Scientist: The target is the RlpA-like protein double-psi beta-barrel domain-containing protein from Agaricomycetes.

Target sequence: MSSHFSHFTLQLIVPLAGLGACGIVNKDTDYIAAVSHLLFDNYPGYKGGNPNNNPMCGRKVTATYKGKSVTVALTDRCEGCAVTDLDFSPSAFNQLADFALGRLSGVTWVWN

Starting nanobody, numbered sequentially: EVQLVESGGGLVQAGGSLRLSCVASGISLSGNPLAWYRQPPGNERDWVATIMDDMNFYADSVKGRFTVSRDNAKNTLYLQMNSLEPEDTATYYCWDDDNRIWGQGTLVTVSS

The two are predicted to dock like this:
């Protein structure tokens, strides 16, 4: 039985005072996302140790879903994400679809 | 109609090199996030490498030894594997993230 991989965005409840892997306090109203630990931990130039020093931190990406787009800063690490998953803040998710959907399949994104 | 076909696997002694190819038909690989995964005998499929835009990502276990690349003109994803170790023994699969398809796999066996 073959495994299937899907793009999906986990419902992300980012606490107002939540400290992410990049050492930044993430807020639901910020246009931000967490990226897969597979990309975070292996980002070119990242030497391990303090995650705040990852060169990925603050880098912008643009995600597209059914003709809608949002640009977000990457500020956190997602342990449960597949390689190309993004875990959006509620404000960013809502630019693509109703946050109540919780997960979107077929989101594409590019590094800015 | 759409398929990915891996080739280049085989038996190699530790310290040796192999180059895997993944040729797509029915779709274009250009611009897509592409990945190599491997499944060691009796184990889960593990992420190996991803090429995304102009960035390459590698699992810790293969950094410095493996190189992922693509040739858009040949619609082909490559994995150059150097300094092979017995732990690299696995069936290697390519994955096109945008089209959500796997190749059939190519077996790499590294003898000590």
């Amino acid at each position: 039985m073959s495994s299937h991989f899907s793009h999906f965005t986990l419902q992300l409840i980012v606490p107002l005072a939540g400290l992410g892997a990049c050492g930044i306090v993430n807020k639901d109203t910020d246009y931000i996302a967490a990226v897969s630990h597979l990309l975070f931990d292996n980002y070119p130039g990242y030497k391990g140790g303090n995650p705040n020093n990852n060169p990925m931190c603050g880098r912008k990406v643009t995600a597209t879903y059914k003709g809608k787009s949002v640009t977000v800063a990457l500020t956190d690490r997602c342990e449960g994400c597949a390689v190309t998953d993004l875990d959006f803040s509620p404000s960013a998710f809502n630019q693509l679809a109703d946050f109540a959907l919780g997960r979107l399949s077929g989101v594409t994104w590019v590094w800015n | 109609e759409v398929q990915l076909v891996e080739s280049g696997g085989g038996l190699v002694q530790a310290g040796g090199s192999l180059r895997l190819s993944c040729v797509a038909s029915g779709i274009s690989l250009s611009g897509n996030p592409l990945a190599w995964y491997r499944q060691p005998p009796g184990n889960e499929r593990d992420w190996v490498a991803t090429i995304m835009d102009d960035m390459n990502f590698y699992a810790d276990s293969v950094k410095g030894r493996f190189t992922v690349s693509r040739d858009n003109a040949k619609n082909t994803l490559y994995l150059q594997m150097n300094s092979l170790e017995p732990e690299d023994t696995a069936t290697y699969y390519c994955w096109d993230d945008d089209n959500r398809i796997w190749g059939q796999g190519t077996l790499v066996t590294v003898s000590s």

Every effect here is computed from predicted structures, and none has been confirmed by experiment.

Scientist: Is predicted binding increased, decreased or unchanged by the binder replacement F57H?

Colleague: Decreased. In CDR2, F57 rests against the target's L39, Y43, P44 and W111, while the histidine variant has no reliable pose. A smaller, more polar ring probably suits this hydrophobic patch poorly.

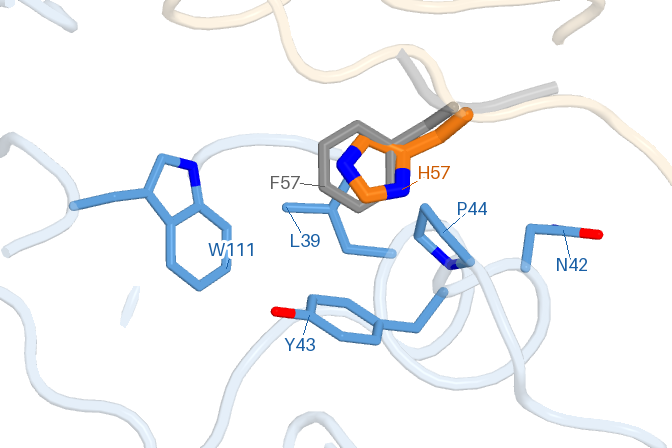
F57H near target L39, Y43, P44 and W111, with the old side chain gray, the new one orange and target residues blue. Here and below, any dashes link polar atoms that lie close in one sampled model; the text counts only contacts that most of the models share.

Scientist: I'm tempted to drop P33I. Would I miss a better binder?

Colleague: No, predicted binding declines. P33 in CDR1 only grazes the target's T84, and with isoleucine the binder cannot be placed confidently. Proline may matter more for loop shape than for contact.

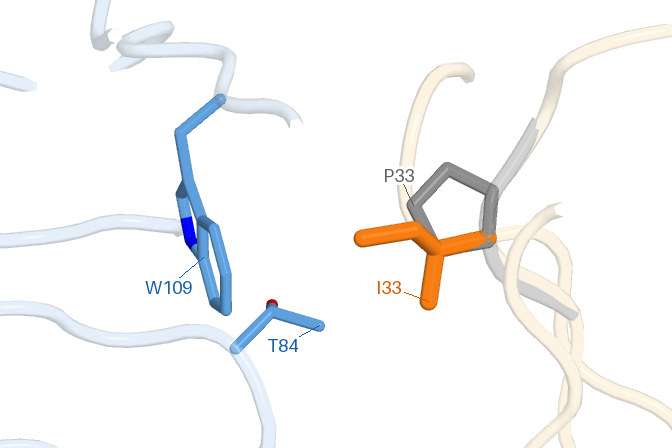
P33I overlaid on the incumbent's pose, near target T84 and W109.

Scientist: Will R100Q let the binder engage more strongly?

Colleague: No, about as strongly in the model. R100 in CDR3 leans on the target's H7; glutamine hydrogen-bonds to it and touches target G106. The pose shifts, adding contacts with target T84, L39 and L38 but losing some with N42 and W111. These may cancel out, and the starting design remains the incumbent.

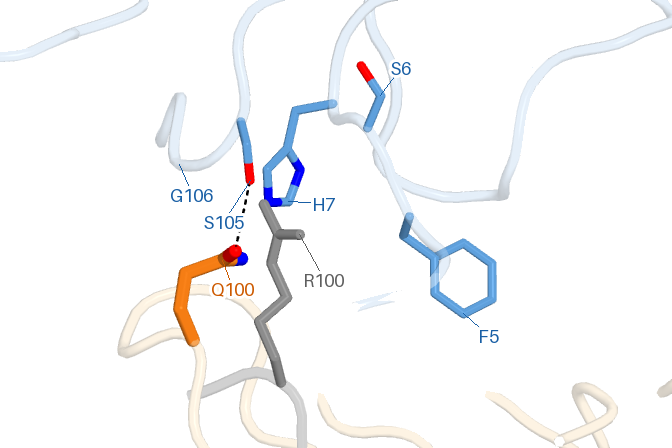
R100Q near target H7 and G106.

Scientist: How would you classify D98F?

Colleague: Predicted binding is essentially unchanged. D98 in CDR3 skims the target's H7 and T108, whereas phenylalanine packs against target F5. Binder R100 gains a hydrogen bond to the H7 backbone, but binder D53 loses its bond to the target's W111 backbone. It looks like an even trade.

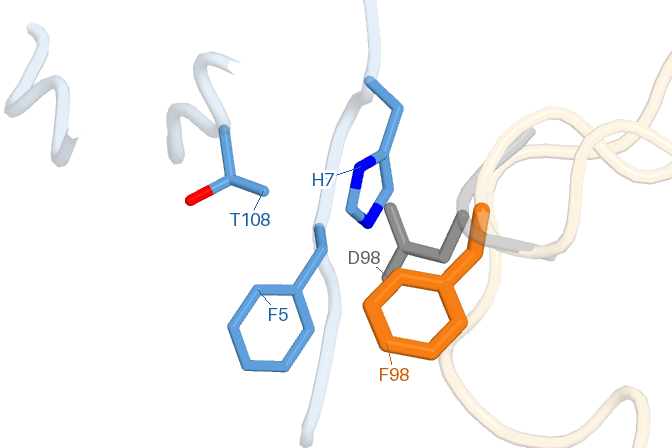
D98F near target F5, H7 and T108.

Scientist: Would skipping F57L cost me a better binder?

Colleague: No, it is predicted to bind worse. Phenylalanine's fit against target L39, Y43, P44 and W111 gives way to an uncertain pose. Leucine is hydrophobic too, so the patch seems to need a broad ring as well.

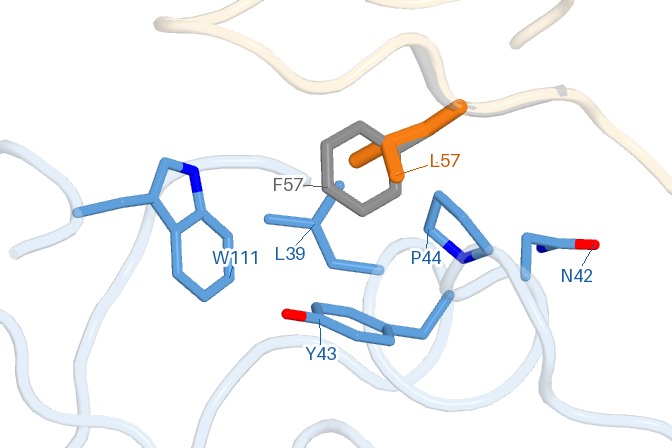
F57L overlaid on the incumbent's pose, near target L39, Y43, P44 and W111.

Scientist: Does G31N strengthen engagement?

Colleague: No, the prediction is about the same. Neither glycine nor asparagine makes steady target contact from this CDR1 position, so the added amide has no evident partner.

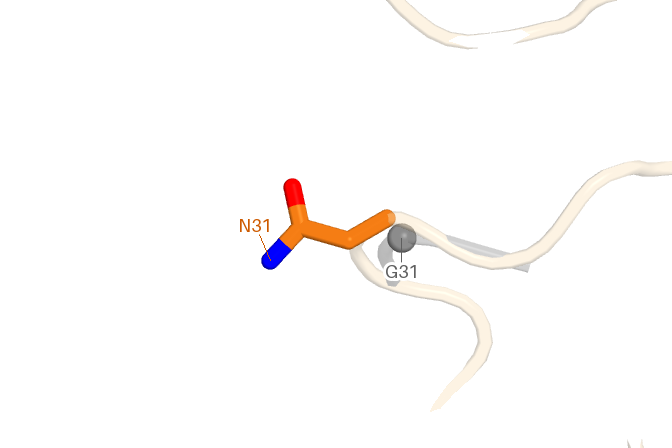
G31N, with no target residue close enough to draw.

Scientist: Does M55E increase binding, decrease it or leave it unchanged?

Colleague: It decreases predicted binding. M55 in CDR2 lies against the target's Y43, P44 and W111, and glutamate leaves no dependable pose. Pressing a charge against those rings likely costs hydration with little in return.

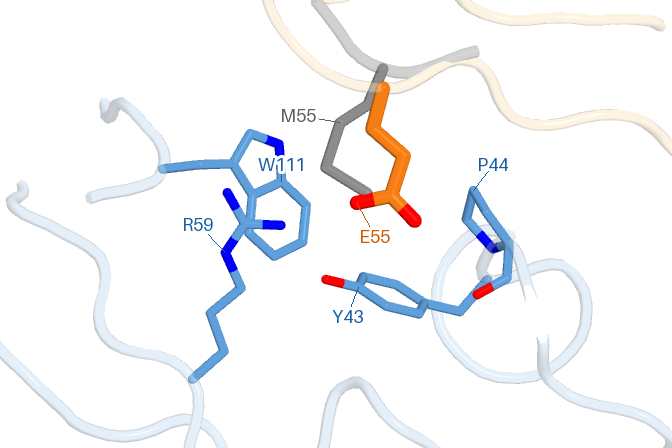
M55E overlaid on the incumbent's pose, near target Y43, P44, R59 and W111.

Scientist: If I leave out Y58R, am I missing a better binder?

Colleague: Yes, keep it; it is predicted to bind better and becomes the incumbent. Tyrosine and arginine alike only brush the target's N42 from CDR2, and binder D53 loses its hydrogen bond to the target's W111 backbone. The contacts don't explain this gain.

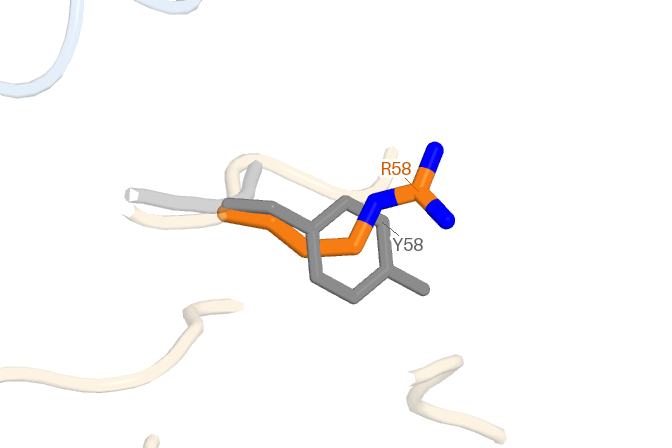
Y58R, with no target residue close enough to draw.

Scientist: Will adding D53Q make it engage more strongly?

Colleague: Yes, much more strongly, by prediction. In the incumbent, D53 in CDR2 hardly reaches the target's W111. With a shift in pose, glutamine packs against target V110 and W111 and hydrogen-bonds to the W111 backbone. A longer, neutral side chain that can donate a hydrogen bond seems well suited to this strand. The incumbent now carries Y58R and D53Q.

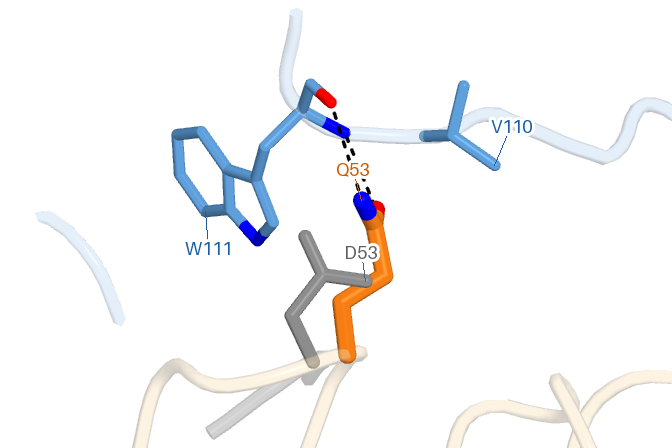
D53Q near target V110 and W111.

Scientist: How do you classify the effect of M52I?

Colleague: A large predicted decrease. M52 in CDR2 packs against the target's W109 and W111. Isoleucine keeps both and adds target L39, but the pose moves. Its branched shape may fit the tryptophans less well than flexible methionine, despite the extra contact.

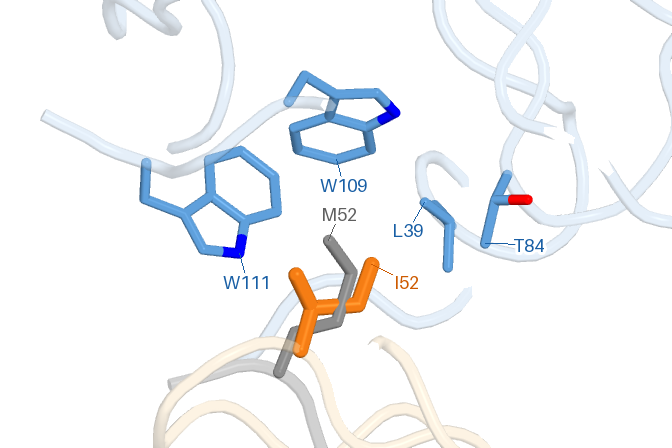
M52I near target L39, W109 and W111.

Scientist: I'm inclined to drop Q53N. Would I lose a better binder?

Colleague: No, drop it; predicted binding falls sharply. Asparagine still touches the target's W111 but loses the backbone hydrogen bond and the V110 contact, meeting target S3 and F5 in a shifted pose. It has the same amide on a chain one carbon shorter, so reach appears to matter.

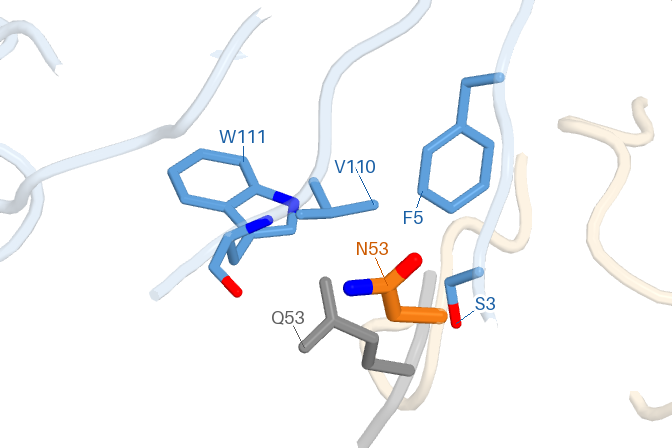
Q53N near target S3, F5, V110 and W111.

Scientist: Will F57W give a stronger grip?

Colleague: No, the modelled grip is similar, so phenylalanine stays. Tryptophan keeps target L39 and W111, trading Y43 and P44 for N42 and V83. Alongside histidine and leucine, this suggests a need for a large, mostly nonpolar aromatic ring.

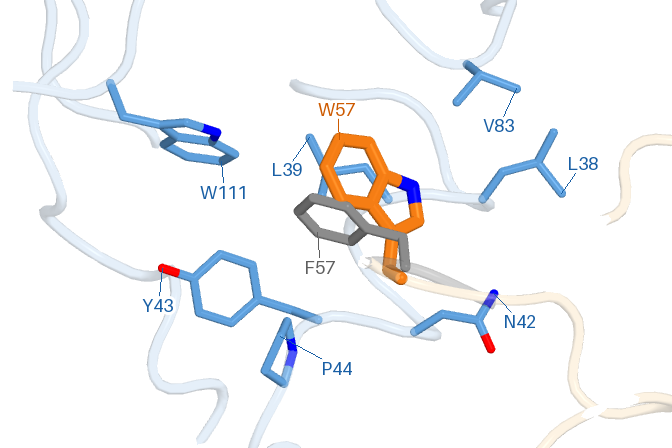
F57W near target L39, N42, Y43, P44, V83 and W111.

Scientist: Is binding up, down or unchanged with P33L?

Colleague: Far down in the prediction. Proline's marginal contact with target T84 gives way to a complex with no trustworthy pose. As with isoleucine, the cause could be added bulk or the loss of proline's backbone constraint.

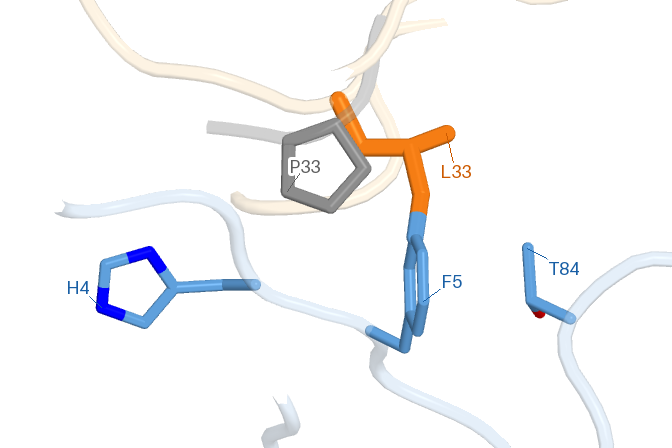
P33L near target H4, F5 and T84.

Scientist: Would I miss a better binder by passing over F57L on the current incumbent?

Colleague: No, predicted binding drops steeply. Phenylalanine still covers target L39, Y43, P44 and W111, and leucine again yields no convincing pose. Y58R and D53Q apparently cannot make up for the missing ring.

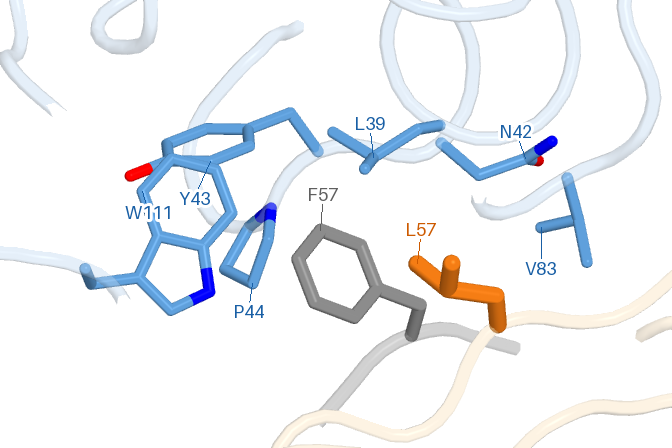
F57L near target L39, Y43, P44 and W111.

Scientist: Will A59M let the binder hold on more strongly?

Colleague: Yes, more strongly in the model, and it joins the incumbent. This CDR2 position only glances off the target's N42 with either side chain, but the pose adjusts and binder F57 gains contact with N42. The benefit may therefore be indirect.

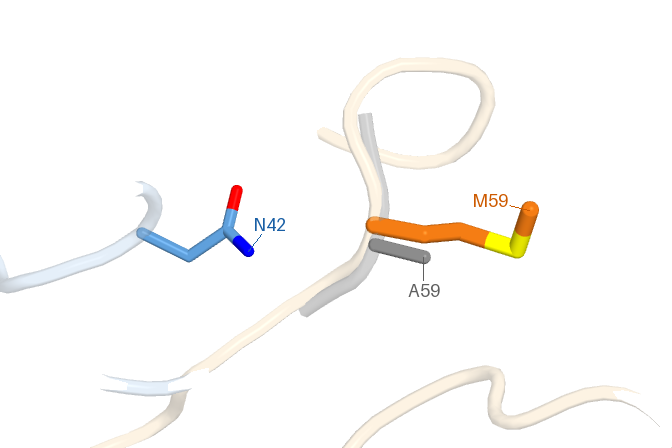
A59M near target N42.

Scientist: How would you classify D97V?

Colleague: Predicted binding is greatly decreased. D97 in CDR3 both touches and hydrogen-bonds to the target's T84. Valine keeps the touch but cannot form that bond, and the pose shifts. The polar pairing probably helps anchor the binder.

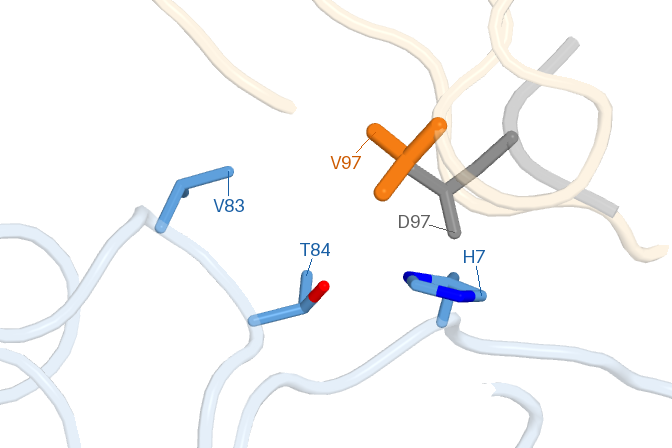
D97V near target H7, V83 and T84.

Scientist: Which design comes out best overall?

Colleague: The one carrying D53Q, Y58R and A59M. It has a confidently modelled interface and is predicted to bind far better than the start.

Final sequence: EVQLVESGGGLVQAGGSLRLSCVASGISLSGNPLAWYRQPPGNERDWVATIMQDMNFRMDSVKGRFTVSRDNAKNTLYLQMNSLEPEDTATYYCWDDDNRIWGQGTLVTVSS

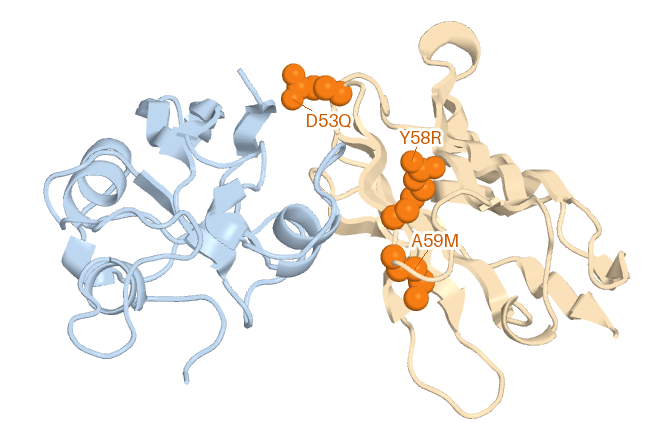
The final complex, with the target pale blue, the binder pale orange and side chains that differ from the start as orange spheres.

Scientist: So what does this target want from a binder?

Colleague: The predictions favor nonpolar CDR2 side chains around the target's W111: flexible methionine at binder positions 52 and 55, and phenylalanine or tryptophan at 57, which also meets target L39. They favor two polar anchors, binder Q53 to the target's W111 backbone and binder D97 to target T84.

In the framework, W47 touches target L38, N42 and V83, T50 touches V83, and K63 hydrogen-bonds to N42, though no variant tests these three. Binder R58 and M59 are favored despite little direct contact, while the replacements at 31, 98 and 100 make little difference.

The predictions argue against histidine or leucine at binder position 57, glutamate at 55, isoleucine at 52, shorter side chains at 53, valine at 97, and exchanging P33 for a bulky aliphatic residue.